# Mutating a minibinder against a bacterial four helix bundle protein

The target was a bacterial four helix bundle protein.

Target sequence: MRYENLEVWQRSFRLSIKIYKTFEQLKDFGLKDQMCRASVSVPSNIAEGFERESDKEKARFLVIAKGSLGELKTQLMIATELAYISKEDSLLIINECELIGKMLGSLIRTLKSCS

Starting binder: EKYKYFDFSEESRELVKKGVKKLVAKEKELGRKLSKEEMKEFLKKELGISEEDFDKYYLAMKIWLKMLEMFAKSPVGILNLSKILP

Here is the predicted structure of the unmutated complex.
Amino acid sequence: MRYENLEVWQRSFRLSIKIYKTFEQLKDFGLKDQMCRASVSVPSNIAEGFERESDKEKARFLVIAKGSLGELKTQLMIATELAYISKEDSLLIINECELIGKMLGSLIRTLKSCS
Amino acid sequence: EKYKYFDFSEESRELVKKGVKKLVAKEKELGRKLSKEEMKEFLKKELGISEEDFDKYYLAMKIWLKMLEMFAKSPVGILNLSKILP
Repeated sequence: MRYENLEVWQRSFRLSIKIYKTFEQLKDFGLKDQMCRASVSVPSNIAEGFERESDKEKARFLVIAKGSLGELKTQLMIATELAYISKEDSLLIINECELIGKMLGSLIRTLKSCS
Repeated sequence: EKYKYFDFSEESRELVKKGVKKLVAKEKELGRKLSKEEMKEFLKKELGISEEDFDKYYLAMKIWLKMLEMFAKSPVGILNLSKILP
């Protein structure tokens, strides 16, 4: 419940919706499933981390969430090279991934310095 | 464009969570997943969600359910579904 008010979580949730909608008609089911899974992993791990009481555990889950963004960005680059998405649309989504990654990085640094 | 603006109002979030809870119970009872057309009737009947708002709530519920499924399978940090559902 508390994590639902975090901007970083809300952005990652909307990112997941965007991925599902963007690739709804894609017939490359393997890549589609990978992108969808990576996208949902971000808000999932943010939520998991904030259900933990220790800052060390919170940081650990946020690091996992950040890794999922890297995975998703790579998959978007592949989708772009295969012409599954326009370069313009892909860059908009990748920029959002990067913004969320920066927000996670800042939170991770804060959590590690507080213990 | 429209997915960029899911408003996360308390009302919208509570409807999504209530919808997911009712959907999980229904699919468990049936032993199968609802089709998209069955989902339209389900959301209208159970939550009063109009056809106009269907896509907004359907996608949000789909993502929320996928998050719950990932939590249930997490080897390290398993969240109780009751903590995420109202």

All structures and binding outcomes here are predictions, with no experimental affinity data behind them.

## Helix 3 and the ends of the binder

The starting binder served as the template for the first mutant, which changed M to L at position 67, V to Q at 76 and G to N at 77. Binder M67, in helix 3, had packed against target W9, F13, V40, P43 and S44, while the two loop residues only grazed the area around target R52 and F61. With these mutations in place, the target was predicted to be engaged far worse than by the template. No reliable pose emerged. Branched leucine may have fitted less well than flexible methionine, although the loop changes could also have been responsible.

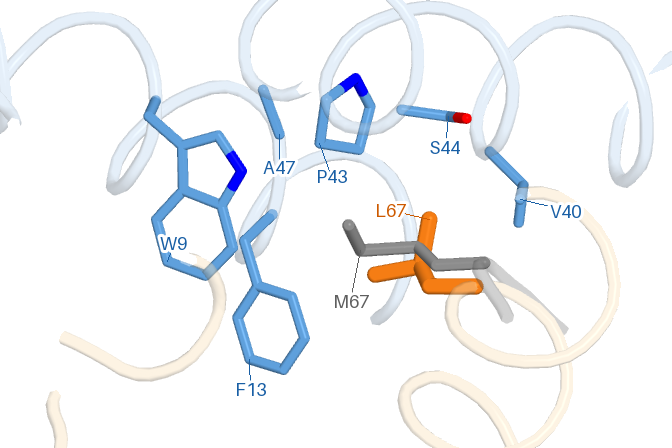
M to L at position 67 near target W9, F13, V40 and P43, with the old side chain gray, the new one orange and target residues blue. Dashes in these pictures mark polar contacts in a single prediction; the discussion ignores those that don't recur across predictions.

The next mutant changed R to S at position 13, K to Y at 17 and F to K at 71. In helix 1, R13 and K17 had formed salt bridges with target E4, and R13 a hydrogen bond with target N5. F71 had rested on target S44, A47 and E48. The modelled binder appeared to hold the target far more avidly, and it became the template.

Y17 hydrogen-bonded to target E4, S13 made no steady contact, and K71 only brushed target E48. Binder W64 and L79 reached target Y3, and L79 also target A47, while M67 lost target W9 and P43. Lysine may have suited the acidic surroundings better than phenylalanine, but the contacts did not clearly explain so large a gain.

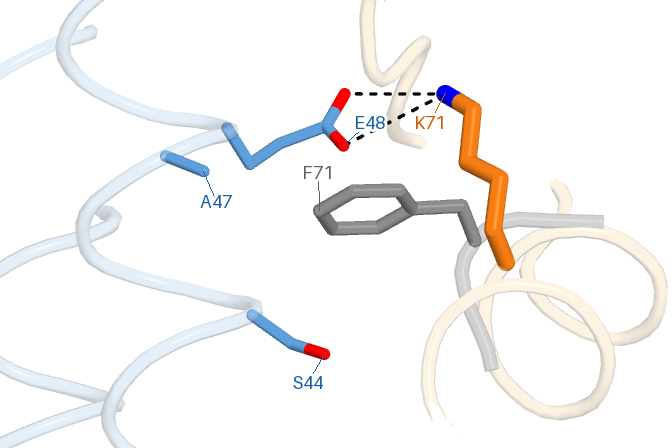
F to K at position 71 beside target S44, A47 and E48.

Mutations of F to Y at position 8, W to I at 64 and M to Y at 70 followed. The loop residue F8 had lain against target W9, Q10, F13 and R14, W64 against target Y3, W9 and F13, and M70 against target V40 and S41. Modelled with the target, this mutant was seemingly a far weaker binder. Its position was uncertain, perhaps because both aromatic residues covering target W9 and F13 had been altered.

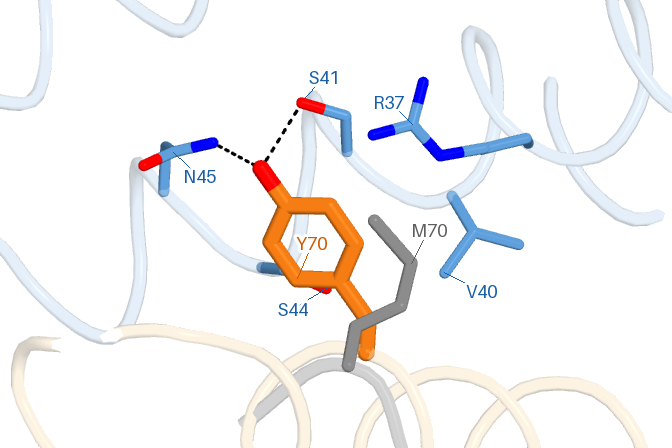
M to Y at position 70 near target V40, S41 and S44.

Another mutant changed Y to E at position 3, A to H at 60 and K to A at 66. Binder Y3 had touched target I17 and K18, A60 target F13, and K66 target V40, close to the like charge of target R37. Predicted engagement was far worse than the template's. H60 touched target F13 and I17 and A66 kept V40, but E3 made no steady contact, and hydrogen bonds to target R14 and E4 disappeared. Losing the tyrosine or crowding position 60 probably outweighed any relief of charge repulsion.

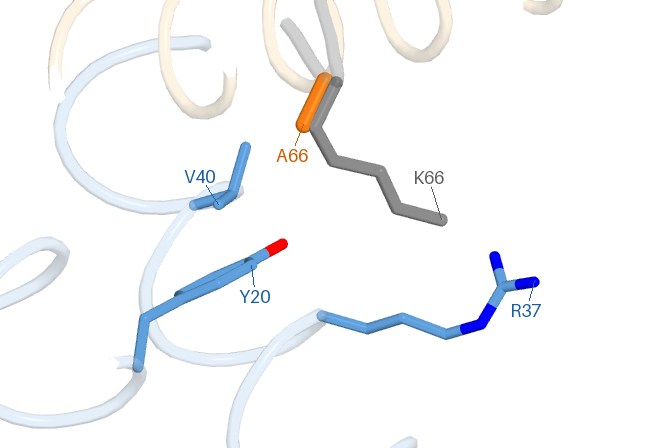
K to A at position 66 among target Y20, R37 and V40.

## The hydrophobic patch around target F13

I to E at position 63 was combined with W to L at 64 and G to A at 77. I63 had sat among target F13, S16, I17, Y20 and V40, next to the aromatic contacts of W64, and G77 had skimmed target E48 and R52. This mutant was expected to bind far less avidly. It found no dependable pose, plausibly because glutamate put a charge into a largely nonpolar site while leucine covered less surface than tryptophan.

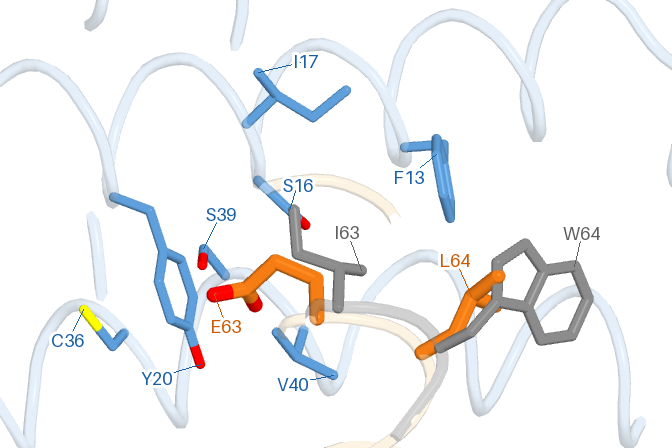
I to E at position 63 and W to L at 64, laid onto the earlier design's pose near target F13, I17, Y20 and V40.

The following mutant changed F to Q at position 8, W to T at 64 and K to F at 66, replacing both rings on target W9 and F13 and the lysine on target V40. In the model it seemed a far weaker binder, and its placement was unresolved. Smaller, polar side chains were probably poor substitutes against the target's aromatic rings.

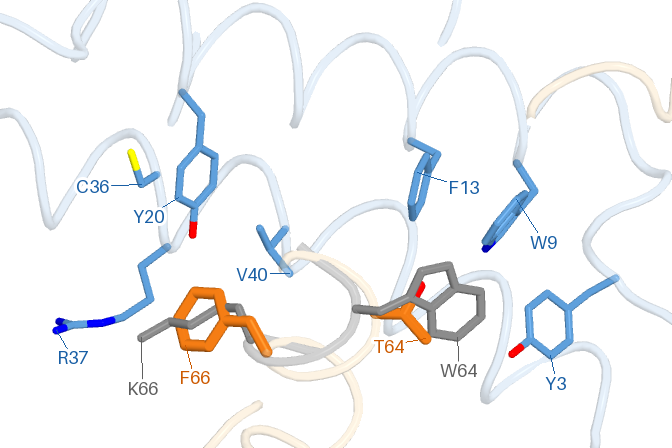
K to F at position 66 and W to T at 64 with target W9, F13, R37 and V40.

Next came F to Y at position 6, S to R at 13 and I to V at 63. The backbone of F6 had hydrogen-bonded to target R14, S13 had lacked a steady partner, and I63 had occupied the nonpolar site. With these mutations, the target was predicted to be engaged better than by the template, and all three were carried forward.

Y6 kept the backbone bond and added packing on target F13 and I17. The restored R13 hydrogen-bonded to target N5 and the backbone of target E4. V63 retained the isoleucine's partners except target V40. Binder Y5 gained a hydrogen bond to target R14 and M67 regained target P43, while W64 lost target Y3. The added packing and hydrogen bonds probably helped, though no single mutation could be credited.

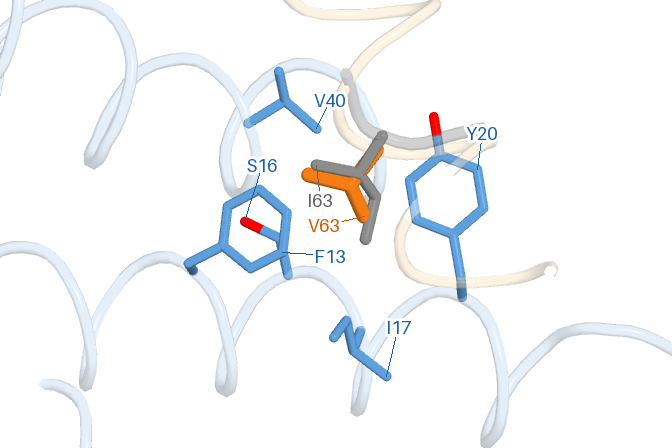
I to V at position 63 among target F13, S16, I17, Y20 and V40.

The new template received Y to E at position 6, A to R at 60 and K to H at 66. Y6 and A60 had both touched target F13, and K66 had formed a salt bridge with target D33 besides touching V40. The computed result was much less avid binding. R60 still met target F13, and H66 hydrogen-bonded to target Y20 and packed on R37 and V40. However, E6 had no lasting contact, and binder Y3, Y5 and K36 lost interactions with target K21, R14 and E24, respectively. Glutamate may have loosened the N-terminal loop from the hydrophobic patch.

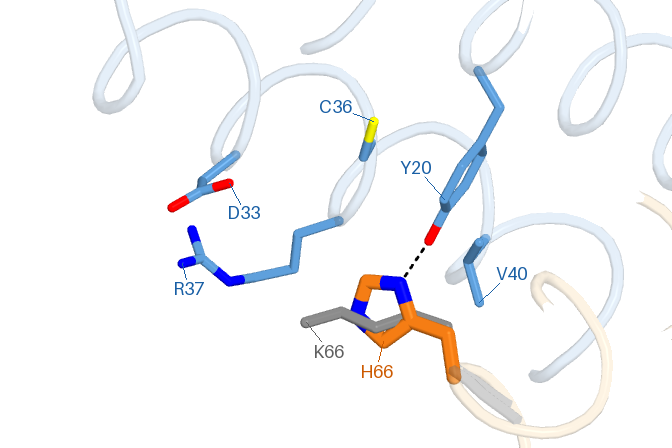
K to H at position 66 near target Y20, D33, R37 and V40.

A further mutant changed F to M at position 8, W to F at 64 and K to P at 66, again altering the residues on target W9 and F13 and the partner of target D33. The model suggested a far weaker binder and gave no trustworthy arrangement. Proline may have distorted helix 3, compounding the loss of aromatic surface.

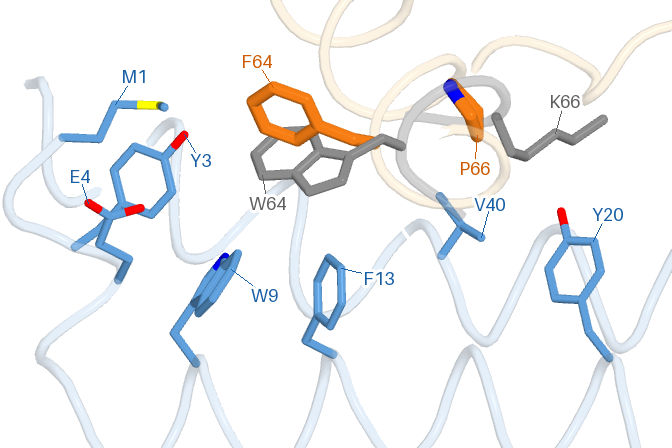
W to F at position 64 and K to P at 66 beside target W9, F13, Y20 and V40.

R to Q at position 13 was tested with V to A at 63 and E to L at 69. R13 had bonded to target E4 and N5, V63 had packed around target F13 and I17, and E69 had made no regular contact. Engagement was predicted to fall far below the template's, with no well-defined complex. Since serine had been tolerated at position 13, a cavity left by alanine at 63 was a likelier cause.

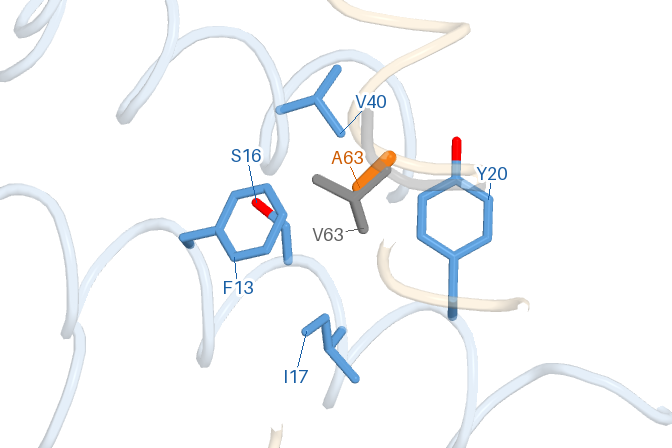
V to A at position 63 facing target F13, S16, I17 and Y20.

The next mutations were Y to F at position 5, M to R at 67 and N to A at 80. Y5 had packed on and hydrogen-bonded to target R14, M67 had covered target F13, V40 and P43, and N80 had brushed target Y3 and E51. This binder was expected to attach far less avidly, and it could not be placed with confidence. Burying arginine on the methionine's nonpolar surface was probably costly.

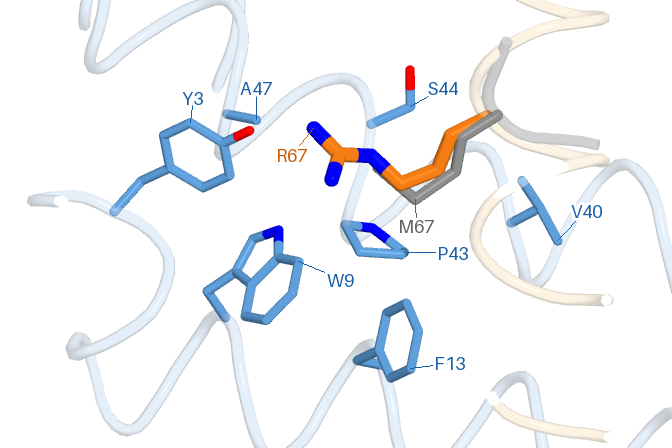
M to R at position 67, laid onto the earlier design's pose near target F13, V40 and P43.

## The rim and the aromatic contacts

Another mutant changed L to F at position 59, K to N at 66 and I to L at 78. L59 had touched target I17 and K21, K66 had paired with target D33, and the backbone of I78 had bonded to target E48. In the modelled complex it seemed about as strong a binder as the template, which was retained. F59 packed on target Y20, K21 and E24, N66 hydrogen-bonded to target Y20, and L78 only grazed target E48. Binder I84 gained a backbone bond to target Y3, while bonds from Y5 to target R14 and R13 to target E4 were lost. Gains and losses apparently balanced.

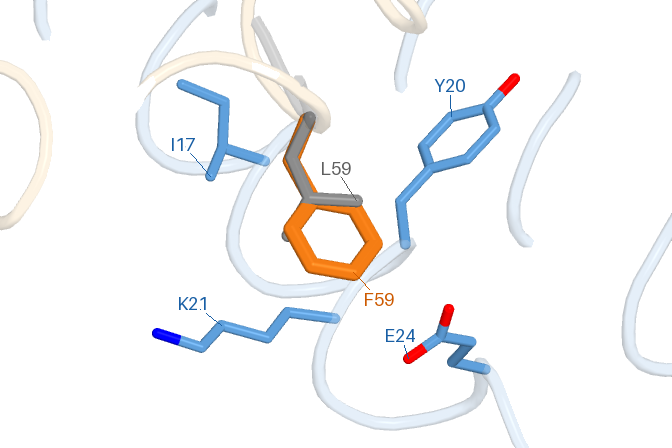
L to F at position 59 beside target I17, Y20, K21 and E24.

F to I at position 8 was combined with K to R at 36 and M to W at 70. F8 had covered target W9, Q10, F13 and R14, K36 in helix 2 had formed a salt bridge with target E24, and M70 had touched target V40 and S41. The target was predicted to be engaged far worse. I8 held no steady contact, R36 scarcely reached target E24, and W70 shifted to target S44 and N45. Binder Y5 and Y6 also lost their hydrogen bonds to target R14, suggesting that F8 had helped seat the loop.

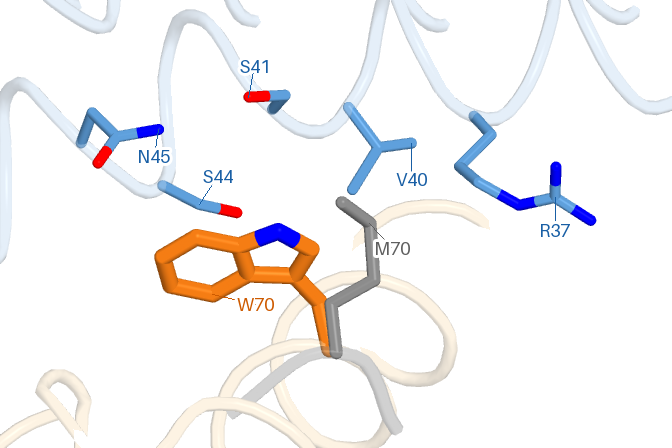
M to W at position 70 near target V40, S41, S44 and N45.

The following mutant changed F to S at position 8, W to E at 64 and K to E at 73. Of these residues, only the two aromatics had steadily touched the target. Far less avid binding was predicted, and no credible pose was obtained. Glutamate at 64 probably both removed ring packing and brought a like charge near target E4.

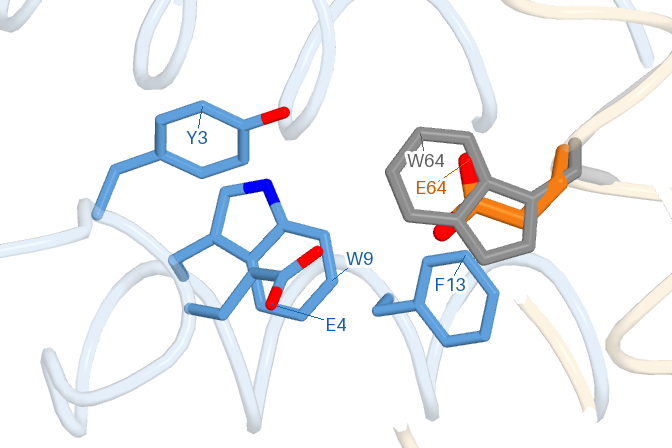
W to E at position 64 near target Y3, E4, W9 and F13.

Y to M at position 5, Y to F at 6 and K to L at 36 were then introduced. Both tyrosines had bonded to target R14, Y6 had packed on target F13 and I17, and K36 had paired with target E24. The modelled mutant seemed a weaker binder. M5 kept only packing on target R14, F6 lost target I17, and L36 had no stable partner. Binder R13 traded its backbone bond to target E4 for a salt bridge and M67 regained target W9, but bonds to target D33 and R52 disappeared. Several lost peripheral interactions may have added up.

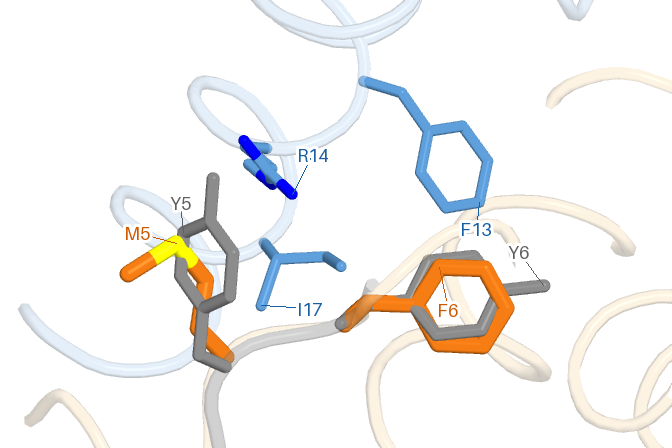
Y to F at position 6 and Y to M at 5 beside target F13, R14 and I17.

Another mutant changed R to V at position 13, V to F at 63 and K to Q at 66, residues that had contacted target E4 and N5, the site around F13, and D33, respectively. Computed engagement was far worse than the template's, and the pose was indeterminate. Because positions 13 and 66 had accepted other residues, phenylalanine may have overfilled the site at 63.

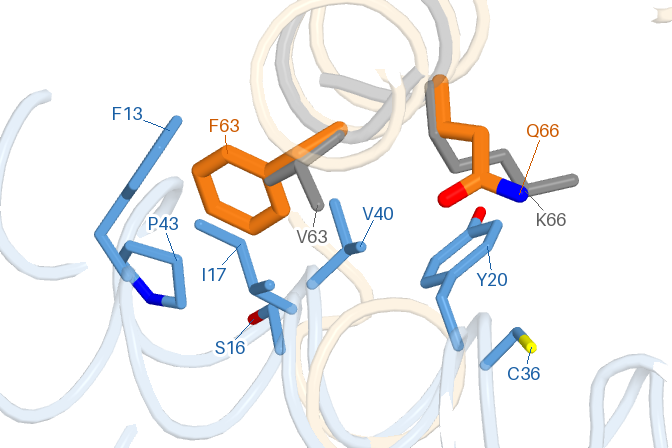
V to F at position 63 and K to Q at 66, laid onto the earlier design's pose near target F13, I17, Y20 and V40.

Y to F at position 6 was also combined with W to F at 64 and K to F at 71. Y6 had touched target F13 and I17, W64 target W9 and F13, and K71, marginally, target E48. The mutant was expected to bind much less avidly. F6 lost target I17 and F64 lost target W9, while F71 recovered packing on target S44, A47 and E48. Hydrogen bonds from binder Y5 and R13 were also lost. The smaller rings probably covered the central patch less fully, which F71 did not offset.

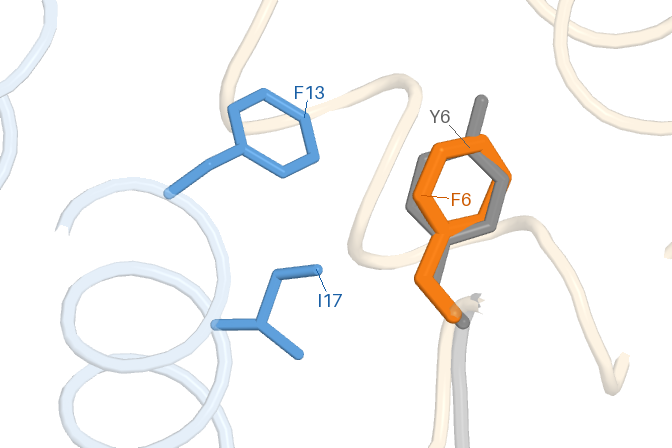
Y to F at position 6 beside target F13 and I17.

## What the predictions favored

The best design, predicted to bind far better than the start, carried F to Y at position 6, K to Y at 17, I to V at 63 and F to K at 71.

Final binder: EKYKYYDFSEESRELVYKGVKKLVAKEKELGRKLSKEEMKEFLKKELGISEEDFDKYYLAMKVWLKMLEMKAKSPVGILNLSKILP

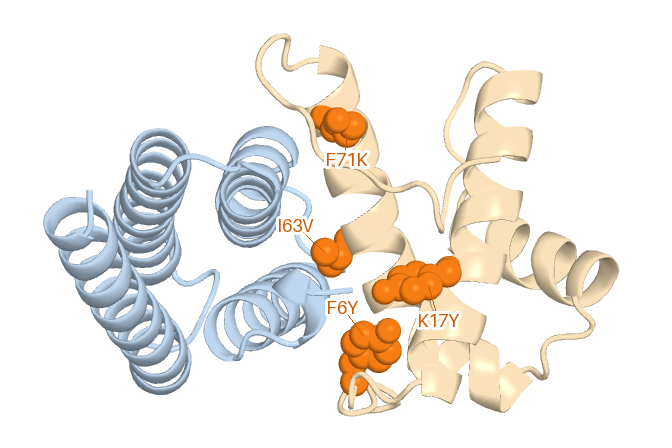
The whole final complex, with the target pale blue, the binder pale orange and side chains that differ from the start as orange spheres.

Because mutations always came in groups, preferences at single positions remained inferences. The predictions favored close nonpolar coverage of target W9, F13, I17, Y20 and V40. This came from aromatic binder residues F8, W64 and Y6, valine or isoleucine at 63, alanine at 60, and flexible methionines at 67 and 70. Every mutant that replaced F8 or W64 fared far worse.

Around this patch, the models favored polar partners: binder Y17 and R13 for target E4 and N5, K36 for target E24, and K71 near target E48. The N-terminal loop bonded to target R14, and the C-terminal backbone to target E48 and R52. Positions 13, 59 and 66 allowed some variation. The predictions argued against charges at 6, 63, 64 or 67, alanine or phenylalanine at 63, bulky residues at 60 or 70, and proline within helix 3.